# A nanobody against the helical face of RsbW

This site on the serine-protein kinase RsbW, from an unclassified Syntrophorhabdus, mixes greasy and charged chemistry. Its helices present leucines and phenylalanines among glutamates and an arginine, so a binder has to cover hydrophobic surface while leaving nearby charges paired or solvated.

Target sequence: MAENIHTLLSMELPAVLESLPAFSARITGCAKEAGFGERKLGAMELAVEEAIVNIVKYSSSSPDSVITATCGTDGSGAFYITIIDSGPPFDPLERDTPDTRAGIDDRPVGGLGIFFIKEMTDGVTYNREAGKNILTIKMKKQ

Starting nanobody: QVQLVESGGGLVQAGGSLRLSCAASGSSISDKVMGWYRQAPGKQRELVAAIEPDDTTHYADSVKGRFTLSRDNAKNTVYLQMNSLKPEDTAVYYCNVISPDLYWGQGTQVTVSS

Numbering is sequential along each chain, with no antibody scheme, and all mutations are in the binder. The structures and changes in binding are computed, not measured.

Initially, binder V33, A50, E52 and H58 gather around target F115, while binder Y37, L47 and I98 meet target F116. CDR3 also reaches target R39, L46 and E119, and framework R45 forms salt bridges with target E45 and E49. Each step mutates the baseline, the best design so far, and is compared with it.

## The CDR3 edge and the CDR2 face

Step 1 makes D101L and Y103G in CDR3, where D101 grazes target R39 and Y103 rests against it. In summary, the prediction is a large setback. No reliable bound arrangement emerges. Losing an acid and an aromatic ring beside the arginine may be costly, and glycine may loosen the loop.

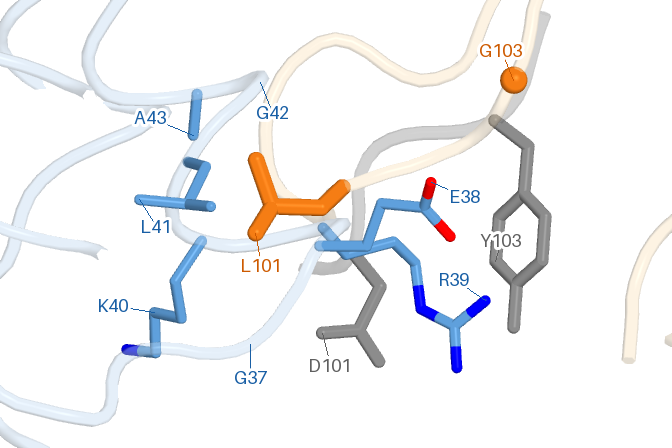
D101L and Y103G are overlaid on the baseline pose near target R39, with old side chains gray, new ones orange and target residues blue. The close-ups each come from a single predicted structure, whose polar contacts are dashed; the text goes by what most predictions agree on, which may be fewer bonds.

Step 2 combines H58N in CDR2 with Y103A. The histidine contacts target L112 and F115, and the tyrosine target R39. For this binder, the pair is predicted to hinder binding. The pose shifts: N58 meets target L112 and F116, A103 has no stable partner, and binder V33 and A50 leave target F115. Either lost ring may help seat the nanobody.

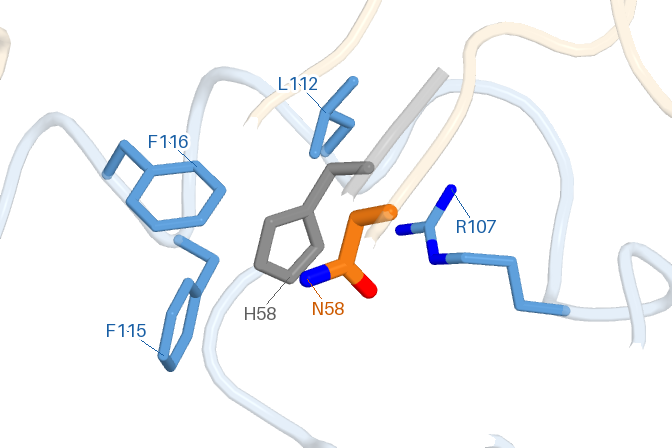
H58N is shown with target L112, F115 and F116.

Step 3 introduces I98E and D101G in CDR3, where I98 lies against target F116 and D101 skims target R39. Predicted affinity stands far below the baseline's. The complex cannot be modelled with confidence, plausibly in part because a carboxylate is expensive to bury against phenylalanine.

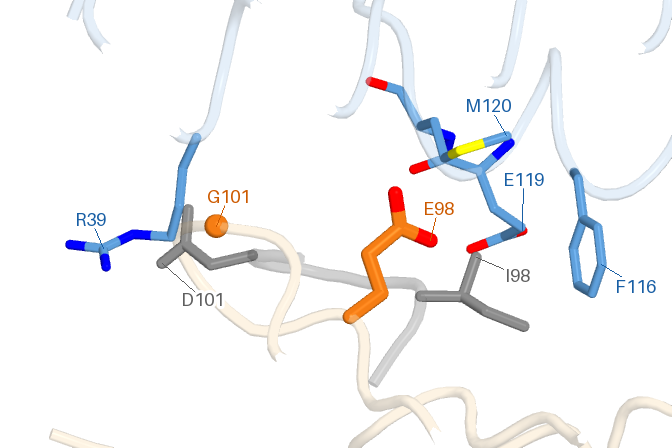
I98E and D101G are overlaid on the baseline pose near target R39, F116 and E119.

Step 4 makes A50Y and Y59F in CDR2. A50 touches target F115, while Y59 only brushes target L112. Computed binding strength seems much lower than the baseline's. There is no dependable pose, but tyrosine may be too large for the alanine's space.

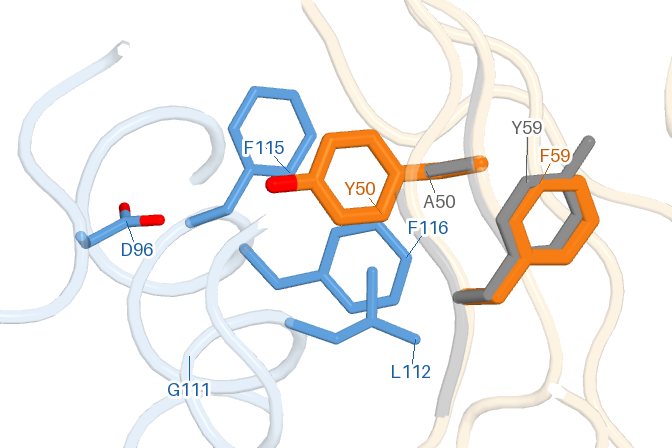
A50Y and Y59F are overlaid on the baseline pose near target L112 and F115.

Step 5 tries D101N and Y103I, replacing the light and the closer contact with target R39. There is reason to expect much weaker binding. N101 still grazes the arginine, but I103 makes no lasting contact. As in step 1, the missing charge, the missing ring or both could be responsible.

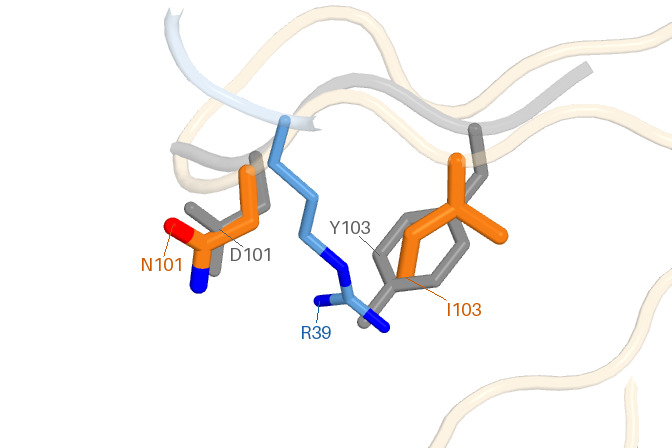
D101N and Y103I are shown with target R39.

## CDR3 along target L46, E119 and M120

Step 6 pairs T56P in CDR2 with L102I in CDR3. T56 has no regular partner, and L102 sits against target G42 and L46. The predicted result is a setback. P56 stays free, I102 meets target L46 and M120, and binder V33 and A50 lose target F115, while binder R45 loses its salt bridge to target E45. Either new shape may disturb the fit.

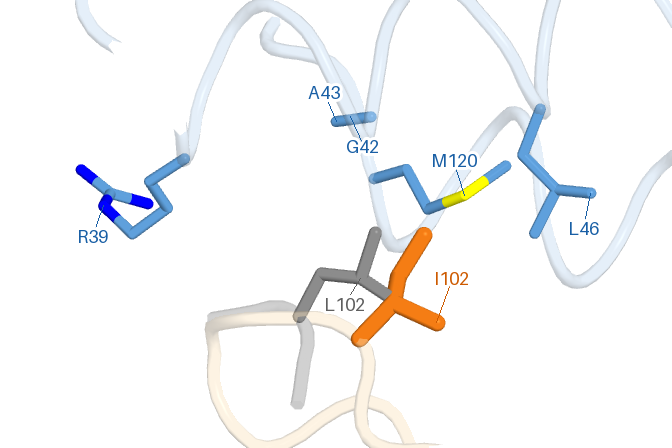
L102I is shown with target G42, L46 and M120.

Step 7 makes I98R and S99R. I98 contacts target F116, and its CDR3 neighbour S99 hydrogen-bonds to target E119. These mutations are predicted to hinder binding severely. No convincing pose results. Although arginine complements glutamate in charge, two such long side chains probably crowd this spot.

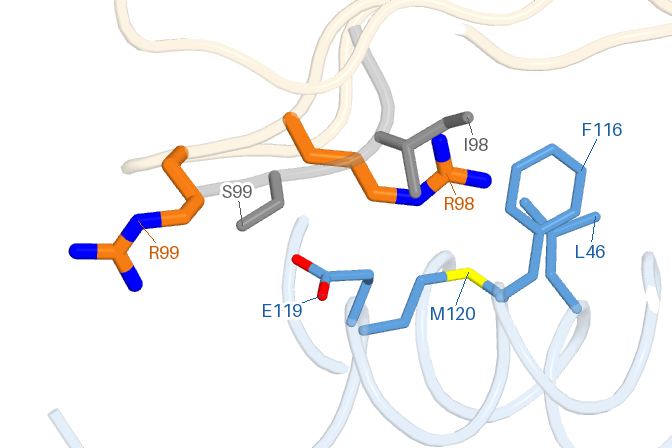
I98R and S99R are overlaid on the baseline pose near target F116 and E119.

Step 8 applies T56S to the unengaged threonine and L102F to the leucine on target G42 and L46. Modelled affinity stands below the baseline's. F102 keeps both partners and adds target A43 and M120, but binder Q44 loses its hydrogen bond to target E49, and binder H58 leaves target L112. The ring may gain local packing at the expense of the wider fit.

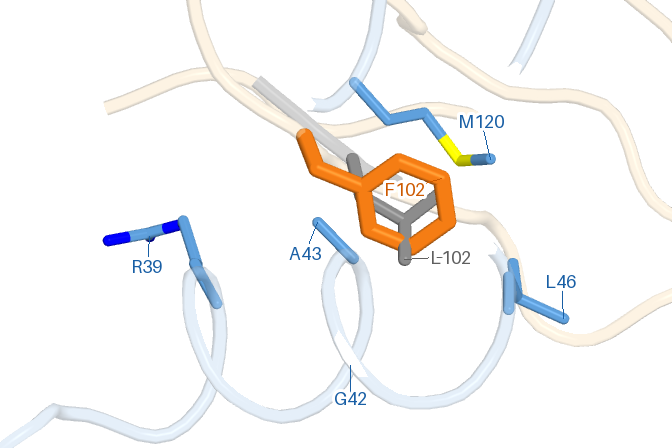
L102F is shown with target G42, A43, L46 and M120.

## Around target F115 and E119

Step 9 introduces H58Y and S99Y, replacing the histidine on target L112 and F115 and the serine bonded to target E119. Predicted binding seems far weaker than the baseline's. The variant has no trustworthy pose, so excess bulk is only a possible explanation.

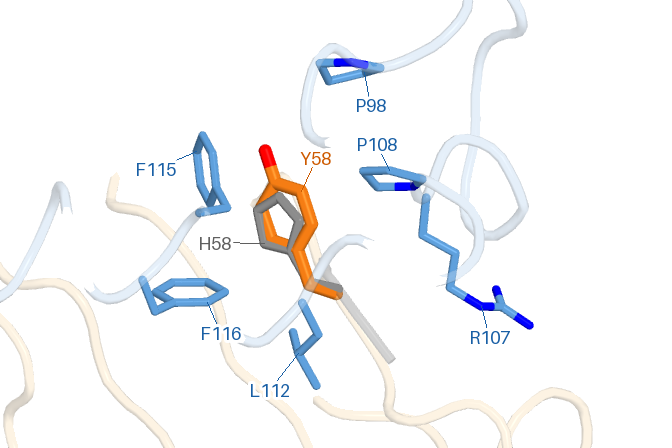
H58Y is shown with target L112, F115 and F116.

Step 10 combines V33I in CDR1 with S99Q. V33 touches target F115 and E119, the latter also the serine's partner. Weaker binding is to be expected. I33 keeps both contacts, and Q99 hydrogen-bonds to the backbone of target E119. The contacts do not readily explain the decline.

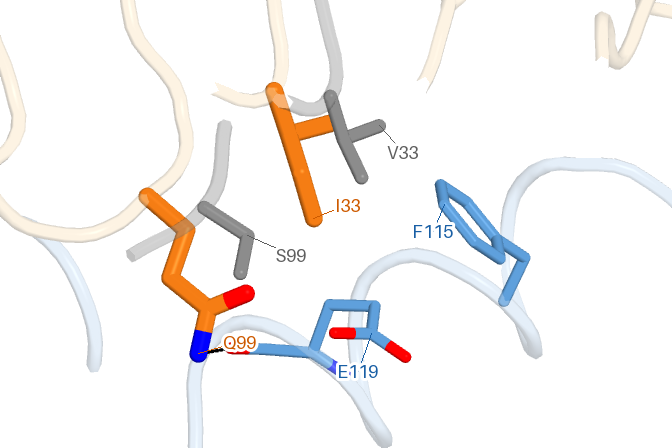
V33I and S99Q are shown with target F115 and E119.

Step 11 makes T56S and I98P. T56 has no steady contact, and I98 leans on target F116. The prediction is an improvement, and both mutations enter the baseline. P98 reaches target F116, E119 and M120, while S56 remains free. Binder N96 now touches target F116, binder S99 bonds to the backbone of target E119, and binder D101 settles against target R39. Proline may hold CDR3 in a complementary shape, though it is not tested alone.

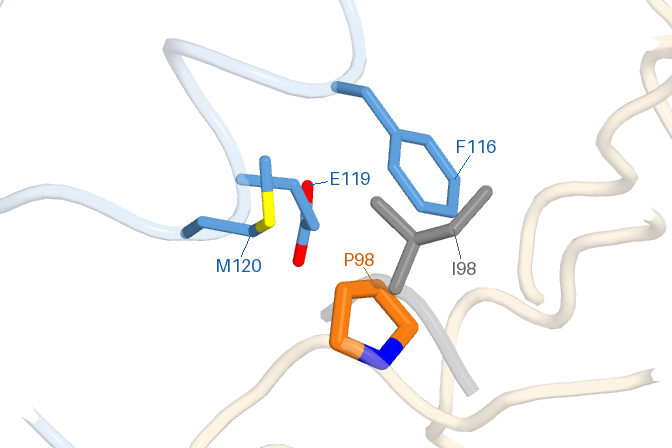
I98P is shown with target F116, E119 and M120.

Step 12 tries V33E and S99A, changing the valine on target F115 and E119 and the serine bonded to that glutamate's backbone. For this binder, the pair is expected to hinder binding greatly. No pose is well supported. Bringing an acid toward target E119 while removing a nearby hydroxyl is a likely cause.

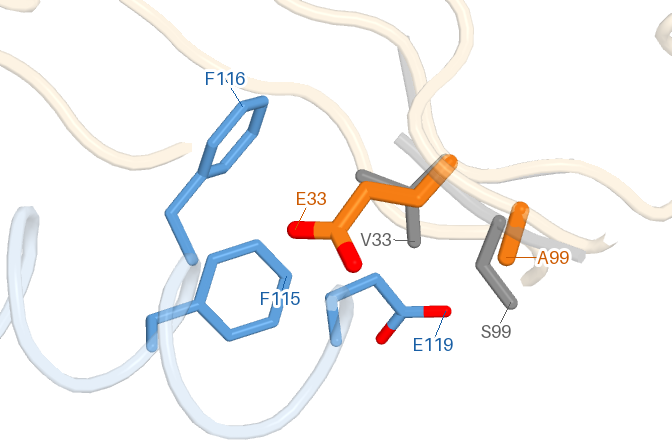
V33E and S99A are overlaid on the baseline pose near target F115 and E119.

## Target F116 and its surroundings

Step 13 combines the reversion P98I with L102Q. P98 spans target F116, E119 and M120, and L102 covers target G42 and L46. Computed affinity falls far below the baseline's. The bound arrangement is uncertain. Since earlier designs dock with I98, a polar glutamine facing target L46 probably adds to any cost of losing proline.

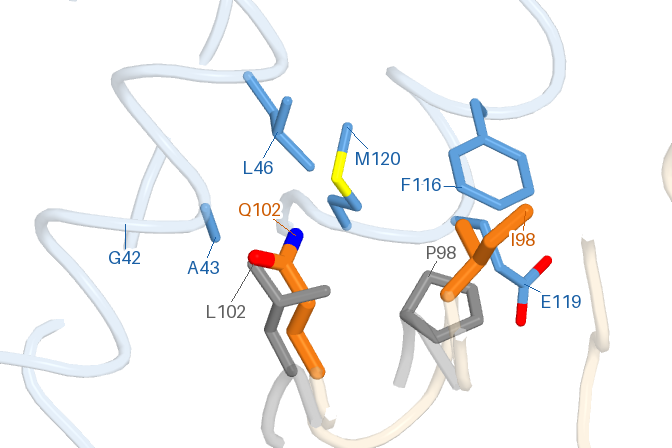
P98I and L102Q are overlaid on the baseline pose near target L46, F116 and M120.

Step 14 makes D54G in CDR2 and N96V in CDR3. D54 has no persistent contact, and N96 touches target F116. Predicted binding strength is higher than the baseline's, and both mutations carry forward. V96 retains target F116, and G54 stays unengaged. Binder S99 adds a hydrogen bond to target E119, and binder D101 forms a salt bridge with target R39 as binder Y103 leaves it. Valine plausibly suits the aromatic ring better than an amide, although D54G may contribute.

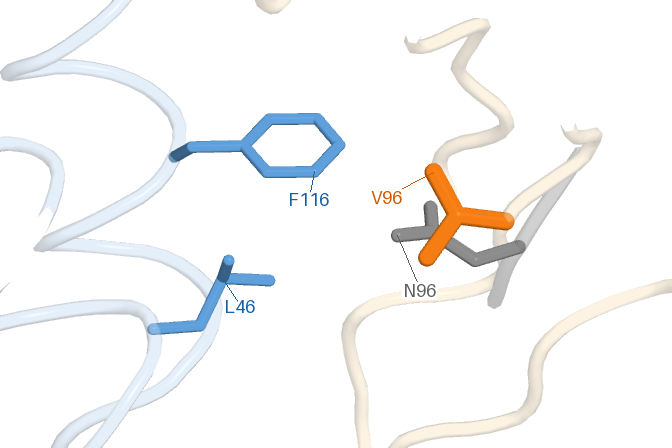
N96V is shown with target L46 and F116.

Step 15 introduces G35R in CDR1 and V96L. G35 only just reaches target F116, and V96 rests on it. There is reason to expect far weaker binding. No credible pose is found, perhaps because the space around that ring cannot take the added bulk or charge.

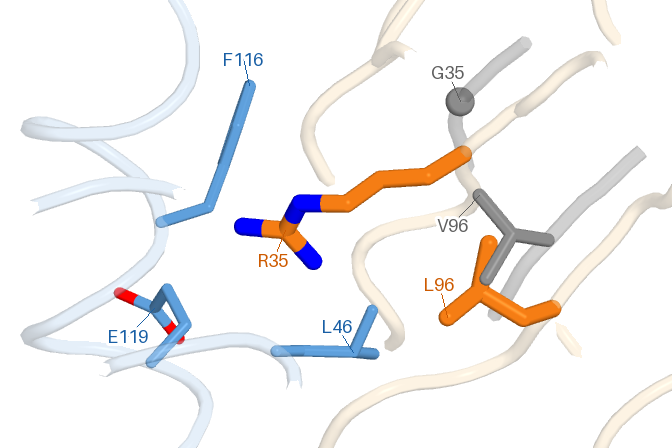
G35R and V96L are overlaid on the baseline pose near target L46 and F116.

Step 16 makes E52Y and Y59G in CDR2, where E52 contacts target F115 and Y59 skims target L112. In summary, a setback is predicted. Both positions keep their partners, but the pose moves, and binder V33, A50 and H58 all lose target F115. The new ring may displace them, or glycine may weaken the supporting strand.

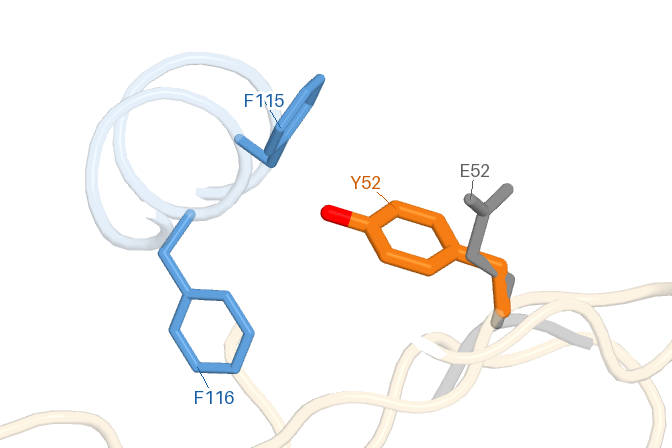
E52Y is shown with target F115 and F116.

Step 17 pairs V33D with S99N. V33 lies against target F115 and E119, and S99 bonds to that glutamate's side chain and backbone. The pair is modelled to hinder binding. N99 preserves the hydrogen bonding, but D33 leaves target F115 and puts its negative charge beside target E119. Binder D101 also loses its salt bridge. Repulsion is a plausible cause, consistent with step 12.

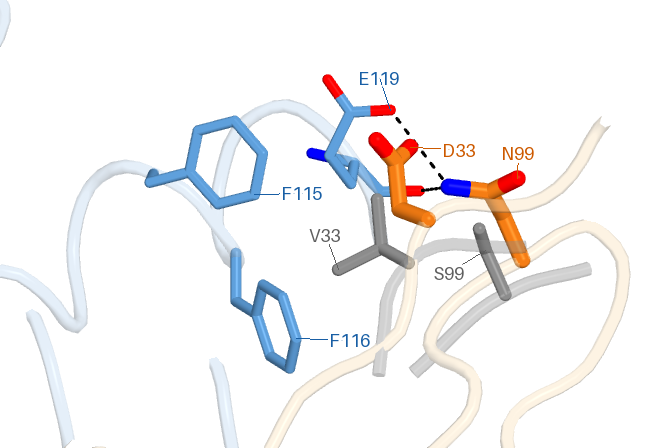
V33D and S99N are shown with target F115 and E119.

## The interface as a whole

The best design comes from step 14 and carries D54G, T56S, N96V and I98P. It is predicted to bind far better than the start, with moderate confidence in the modelled interface.

Final sequence: QVQLVESGGGLVQAGGSLRLSCAASGSSISDKVMGWYRQAPGKQRELVAAIEPGDSTHYADSVKGRFTLSRDNAKNTVYLQMNSLKPEDTAVYYCVVPSPDLYWGQGTQVTVSS

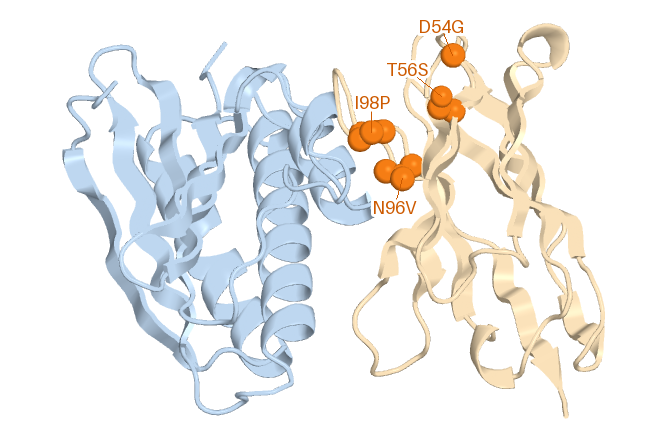
The final complex has the target in pale blue and the binder in pale orange, with side chains that differ from the start as orange spheres.

The predictions favor compact, nonpolar binder residues over target F115 and F116: V33, A50, V96 and P98. Binder E52 and H58 flank target F115, and leucine at binder position 102 covers target L46. At the polar edge, they favor a small hydrogen-bonding residue, binder S99, for target E119 and an acid, binder D101, for target R39. Framework Y37, L47 and W104 add hydrophobic cover, and framework Q44 and R45 engage target E49, though none of these is varied.

Because mutations come in pairs, individual preferences remain inferences. The predictions argue against acids at binder position 33, charges at 98, bulky replacements at 35, 50 or 99, a polar residue at 102, and removing the tyrosine at 103.